# Editing a minibinder against ribosomal protein uS12

The starting design is a helical minibinder of 87 residues. Its third and fourth helices lie along a helical stretch of the target, small ribosomal subunit protein uS12 from Pyrococcus furiosus, while its second helix reaches the neighbouring strands. All structures and binding outcomes here are computed, not measured.

Target sequence: MPGKKAPNGEFAGRKLKLKRKKFRWSDIRYKRRVLRLKEKSDPLEGAPQARGIVLEKIAVEAKQPNSGMRKAVRVQLIKNGKVVTAFCPGDGAIKFIDEHDEVIIEGIGGPKGGSMGDIPGIRYKVVKVNRVSLKELVKGRKEKPRR

Starting design: SRREIRRVQRETLDRLIRIYKESGRYSKDIDLKLRVAKAYVDDPDADDREILVILIDTAVALKDKGMMSEEDFDRILELLEETFRLL

In silico complex, binder last:
Amino acid sequence: MPGKKAPNGEFAGRKLKLKRKKFRWSDIRYKRRVLRLKEKSDPLEGAPQARGIVLEKIAVEAKQPNSGMRKAVRVQLIKNGKVVTAFCPGDGAIKFIDEHDEVIIEGIGGPKGGSMGDIPGIRYKVVKVNRVSLKELVKGRKEKPRR
Amino acid sequence: SRREIRRVQRETLDRLIRIYKESGRYSKDIDLKLRVAKAYVDDPDADDREILVILIDTAVALKDKGMMSEEDFDRILELLEETFRLL
């Protein structure tokens, strides 16, 4: 006997289609969240340094009492695609870094530590640009290679 | 197969780029997401799961800014669902 054949609103087909689409989209966003939760929290994956490509240059406000602007870059790591912000140490260092340059970054307080210093959320610094030490570039001891 | 996943993700990327360009609007966030997504899809060693996350985030941004028509959203949704099935 009967399963119920209760009408679910045959004239509500459009509403049902919209509800199904809303669910499908929510399911995509849920699955994306699960993928991110399975990623390791350490962008360097235990390595002391990582190679990446500069996406953009940014200025970041230092927290009080040091009210100056600090220069940083957003870097996308080649090995896993994660985007991190890396501090550019040294006066004028940012002028040696351009968008799409290859950089080497390393942790300021180690891969598992929080940020160090006066800029919240920045745990990394740039150490090389296009295979040349940023420190040497700032000191004028070496020249930046073309790309 | 991995080749099939990348093909579907390339089509997804190409559609997202077209949606953004046809909007005639600028968003620094979306522009950056698309540049990153392109670099990943072009890299044969890139992790397909990371590509998928980036593509979903880009689609969310486009949808939230009202740049994605209902027809575009339907197709993007199909492509994203197909990618999850292939993973």

Binder V60, K63, F73 and L77 gather around target W25, and binder I56, L80 and F84 cover target I28. Binder V53 rests against target R32, L35 and R36. Salt bridges link binder D57 to target R32, binder E70 and D74 to target K21, and binder E81 to target R24. Each round edits the best binder so far, called the reference. Edited positions are always the binder's, and target residues are marked as such.

1. Which direction does binding move with L52→S, I56→W, V60→M and D74→E? Sharply downward, the prediction says. In the reference, L52 grazes target L35, I56 lies against target I28 and R32, V60 meets target W25, and D74 pairs with target K21. The variant has no reliable placement. Tryptophan may be too bulky for the space I56 fills, but no single edit can be blamed. The starting design remains the reference.

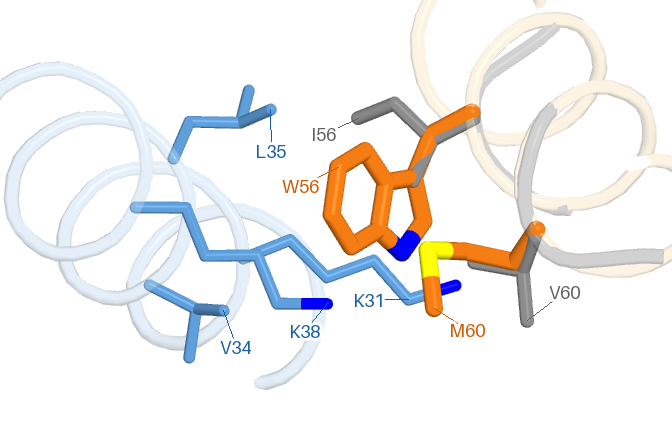
I56→W and V60→M with the old binder laid onto the new pose, showing old side chains in gray, new ones in orange, and target K31, V34, L35 and K38 in blue. These views use one predicted model apiece and draw its polar contacts as dashes; the discussion ignores those that don't recur across predictions.

2. How does the variant with I56→M and L80→F fare compared with the reference? It is predicted to fare far worse. Both original side chains touch target I28, and without them the binder finds no convincing position. That patch may suit branched aliphatic groups better than a flexible methionine or a broad ring, though the edits are only tested together. Neither is kept.

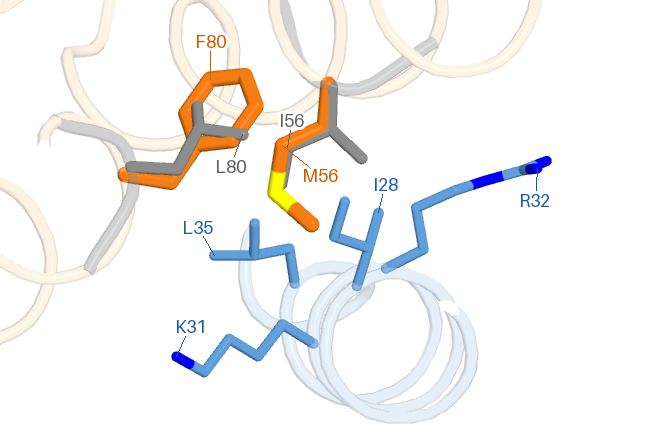
I56→M and L80→F near target I28, K31, R32 and L35, with the old binder laid onto the new pose.

3. Would Y40→M and D57→Y make this binder worse at binding or better? Neither, by prediction. Y40 touches target G81 and hydrogen-bonds to the backbone of target G81 and K82. In a shifted pose, M40 gives up those bonds and leans on target I78 and G81. Y57 replaces the salt bridge to target R32 with a hydrogen bond and close packing. The edits may each be neutral or may cancel, and the reference stays.

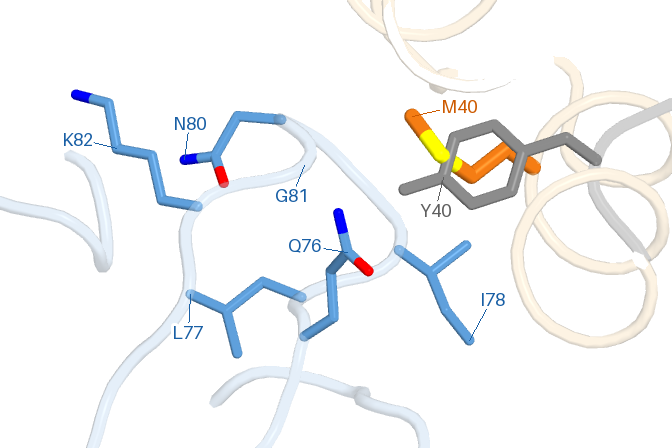
Y40→M among target Q76, L77, I78, N80, G81 and K82.

4. Suppose Y40→H, I54→Q and L77→W are introduced: what happens to binding? It is expected to weaken greatly. In the reference, Y40 bonds to the target backbone, I54 has no lasting partner, and L77 fits against target R24 and W25. A large indole at position 77 could crowd that fit, but the variant's placement is too uncertain to show it. All three edits are dropped.

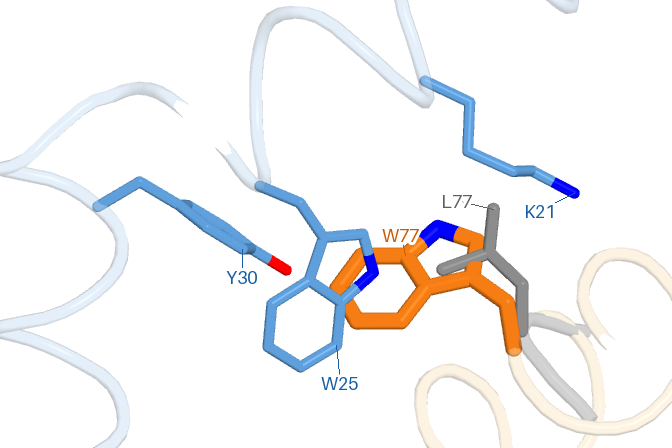
L77→W near target K21, W25 and Y30, with the old binder overlaid on the new pose.

5. After K28→Y, Y40→L, E78→Q and F84→A, how well does this binder bind? Far less well, as modelled, and with no dependable pose. K28 and E78 only brush target E56 and R24, respectively, so the other edits are likelier causes. Leucine lacks the hydrogen-bonding hydroxyl of Y40, and alanine removes the ring that F84 lays against target I28 and K31. The reference is unchanged.

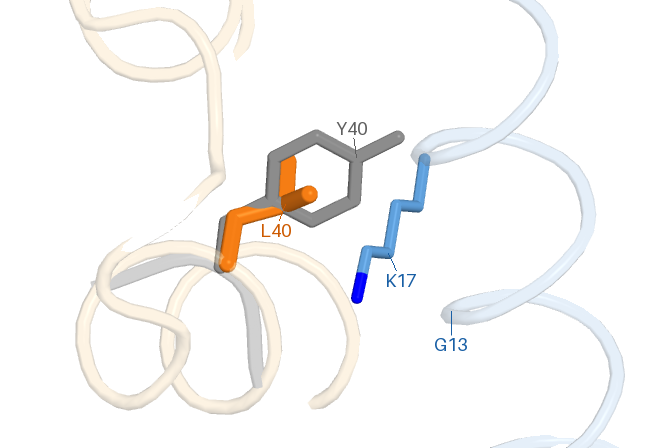
Y40→L with target G13 and K17, the old binder overlaid on the new pose.

6. Does the variant with V53→D, F73→M and F84→L still hold onto the target as well as before? No, its predicted hold is weaker, and it sits differently. Position 53 leaves target R32, L35 and R36 for salt bridges with target K38 and R123 and a hydrogen bond to target S41. Position 73 moves from target K21 and W25 to target Y30, and position 84 from target I28 and K31 to target L37 and K40. The new charge pairs apparently fail to repay the lost packing, and the edits are set aside.

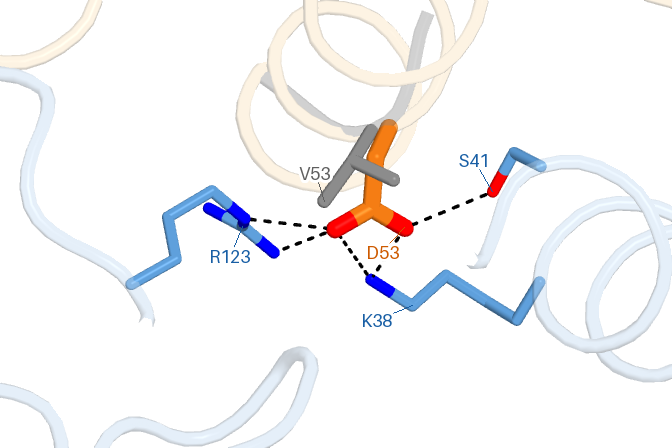
V53→D with target K38, S41 and R123, the old binder laid onto the new pose.

7. Which way does binding move with K28→R, V60→F, F73→M and D74→W? Steeply downward in the prediction. K28 only skims target E56, but V60 and F73 both flank target W25, and D74 offers target K21 a negative charge that tryptophan cannot. Disturbing this cluster plausibly does the damage, although the variant yields no trustworthy pose to check. The reference stands.

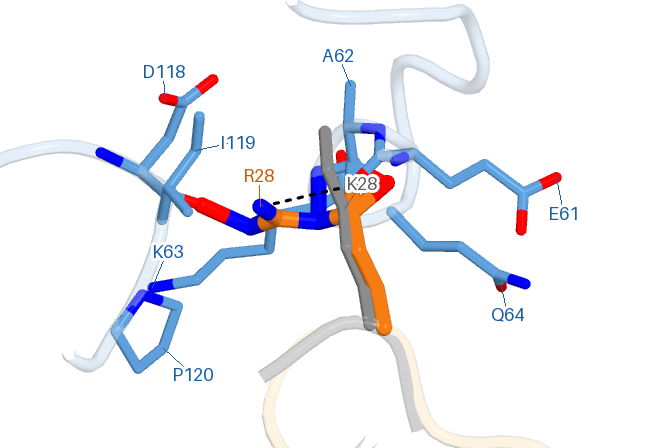
K28→R near target E61 to Q64 and D118 to P120, with the old binder laid onto the new pose.

8. How does the variant with Y40→M, D47→E, V60→L and F73→Q fare against the reference? It is predicted to fare far better. The pose shifts, and M40 trades the tyrosine's hydrogen bonds for nonpolar contact with target I78. Position 47, previously unengaged, makes a backbone-to-backbone hydrogen bond with target K79 and touches target N80, despite nearing the like charge of target E45. L60 keeps target W25 and also reaches target R29. Q73 retains contact with target K21 and W25 and adds a hydrogen bond to the latter.

Elsewhere, binder K28 pairs with target E99, binder D31 hydrogen-bonds to target H100, and binder L32 settles against that histidine, while binder E81 leaves target I28. The broader footing of helix 2 may explain the gain, which cannot be assigned to one edit. This variant becomes the reference.

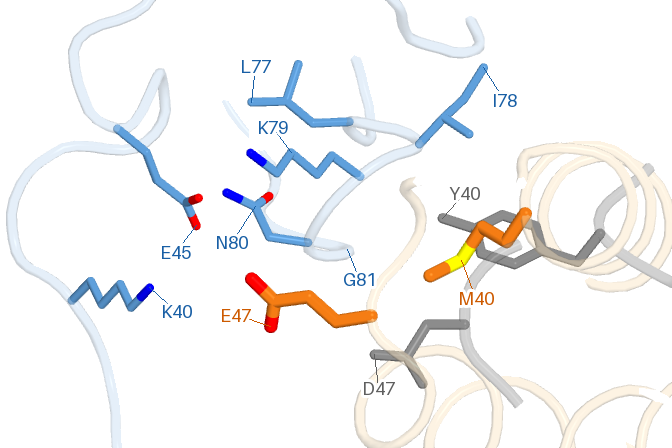
Y40→M and D47→E with target K40, E45 and L77 to G81.

9. Would E47→D, E50→S and Q73→K make binding worse or better? Better, by prediction. D47 keeps the backbone bond to target K79, lets go of target N80 and no longer sits close to target E45. S50 gives up the glutamate's salt bridge with target R36 but stays against target N80 and hydrogen-bonds to its backbone. K73 keeps only its packing against target W25. Binder M40 gains target G81, and binder E70 loses a backbone hydrogen bond to target K21. Less repulsion and a closer fit to the target loop may outweigh the losses. All three edits enter the reference.

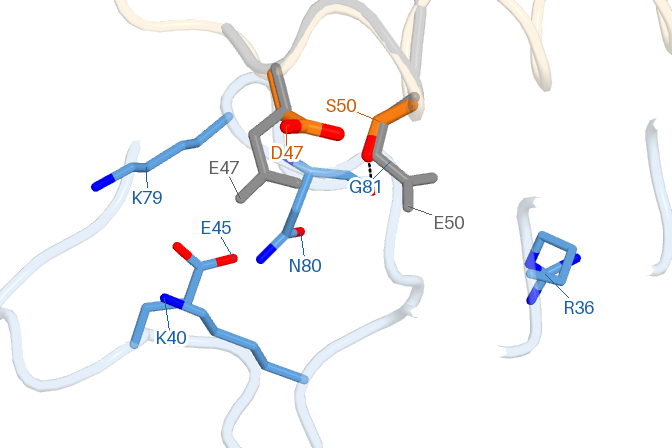
E50→S and E47→D with target R36, K40, E45, K79, N80 and G81.

10. Suppose D31→S, V36→I and T58→I are introduced: what becomes of binding? It is expected to fall a long way. S31 loses the hydrogen bond to target H100. I36 touches target I53 and Q76 as valine does, and position 58 has no steady target contact either way. Binder L32 slips off target L55, and binder R35 no longer lies against target I53 and H100. The missing bond or the extra bulk may unseat helix 2. The edits are not kept.

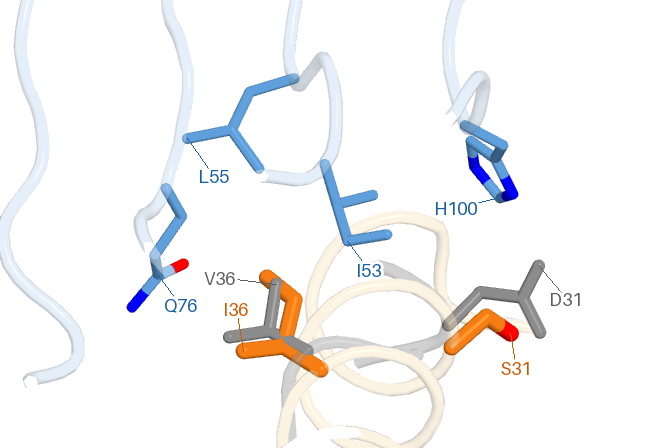
V36→I and D31→S with target I53, L55, Q76 and H100.

11. After D43→E and L60→E, how well does the binder bind? Less well than before, as modelled. E43 preserves the salt bridge with target R51 and the contact with target I78. E60, however, abandons target W25 and R29 to pair with target K31. The pose shifts, parting binder D31 from target H100 and binder V53 from target R32. Losing nonpolar cover at position 60 seems the likelier cause. The reference stays.

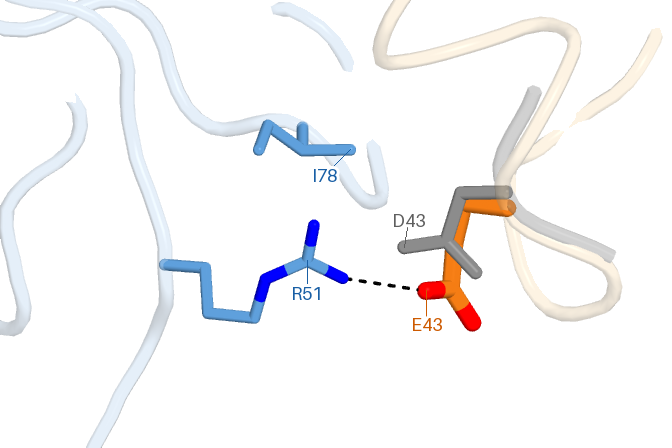
D43→E beside target R51 and I78.

12. Does the variant with R35→L, V53→Q and D57→W hold on as well as the reference? No, its predicted hold is much weaker. L35 touches target H100 and R147, but lacks the arginine's contact with target I53 and its bond to the backbone of target H100. Q53 loses target R32 while adding hydrogen bonds to target E39 and the backbone of target L35. W57 lies against target R32 without the salt bridge, and binder D31 loses target H100. Since round 3 tolerates losing that bridge, it is probably not the whole explanation. None of the edits is kept.

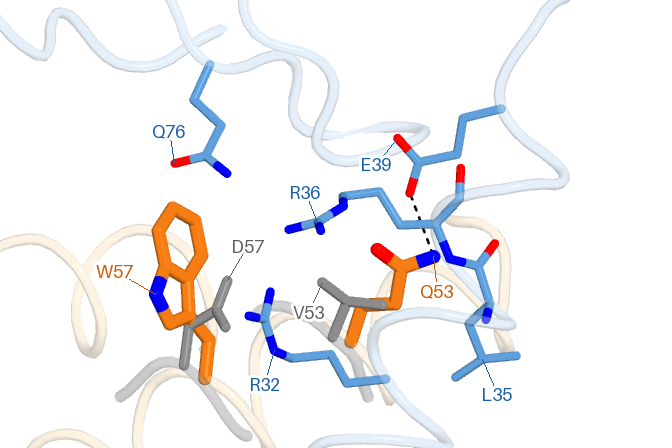
V53→Q and D57→W with target R32, L35, R36, E39 and Q76.

13. Which direction does binding take with L32→F, R35→K, K73→M and L77→D? Downward, in the prediction. F32 spreads beyond target L55 and H100 onto target I53, V54 and Q76. K35 keeps the backbone bond to target H100 but stops resting against it, and M73 still touches target W25. D77 keeps the leucine's neighbours and adds a salt bridge to target R24. The added contacts do not explain the decline. Possible costs are placing a charge beside target W25 and I28, and again parting binder D31 from target H100. The reference is unchanged.

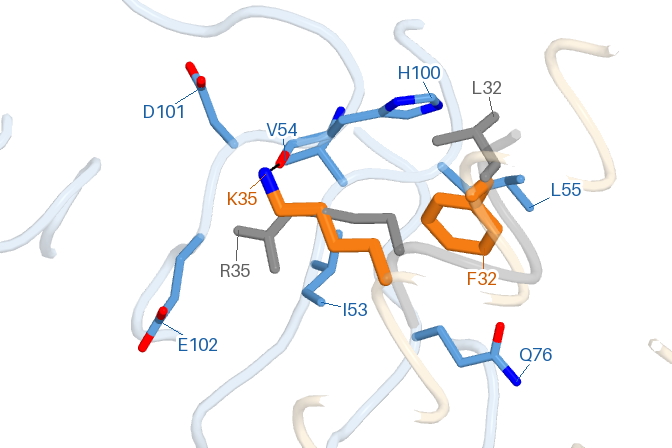
L32→F and R35→K with target I53 to L55, Q76 and H100 to E102.

14. How does the variant with I54→Q and K73→Q fare compared with the reference? It is predicted to fare slightly better. Where I54 hardly reaches target Q76, the amide of Q54 hydrogen-bonds to it. Q73 recovers the hydrogen bond to target W25 and the contact with target K21, and binder E70 regains its backbone bond to that lysine. Either glutamine could supply the small gain, and both are kept.

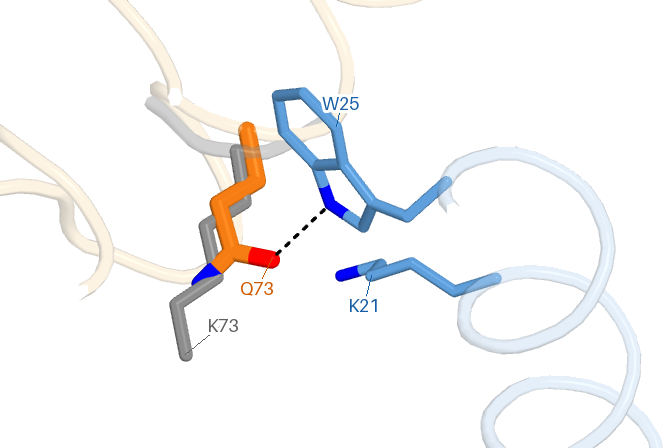
K73→Q beside target K21 and W25.

The round 14 variant is the best overall, with a confidently modelled interface and far better predicted binding than the start. It carries Y40→M, E50→S, I54→Q, V60→L and F73→Q.

Final design: SRREIRRVQRETLDRLIRIYKESGRYSKDIDLKLRVAKAMVDDPDADDRSILVQLIDTALALKDKGMMSEEDQDRILELLEETFRLL

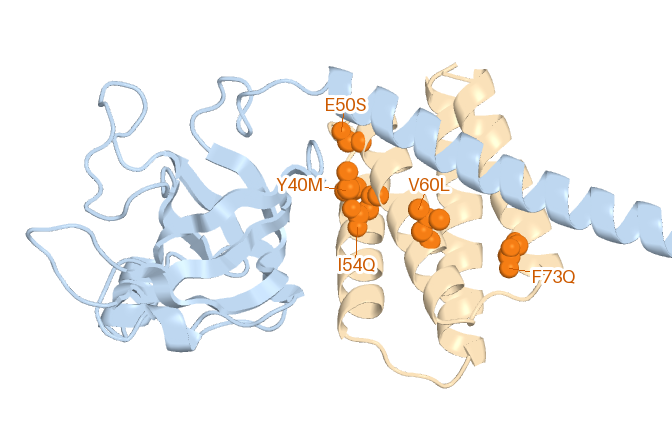
The whole final complex, with the target in pale blue, the binder in pale orange and side chains that differ from the start as orange spheres.

Along the target's helical stretch, the predictions favor nonpolar cover for target W25, I28 and L35: branched aliphatic side chains at binder positions 53, 56, 60, 77 and 80, and phenylalanine at 84. Acidic groups at binder 57, 70, 74 and 81 meet the surrounding basic residues, and glutamine at 73 offers both packing and a hydrogen bond.

On the target's strands and loops, the favored designs place binder M40 against target I78, short polar side chains at binder 47 and 50 beside target K79 and N80, and binder Q54 at target Q76. They also keep binder D31, L32, R35 and V36 seated around target I53 and H100. The predictions argue against breaking the bond between binder D31 and target H100, putting acidic groups at binder 53, 60 or 77, or adding aromatic bulk at binder 56, 60, 77 or 80, although each warning rests on edits made in combination.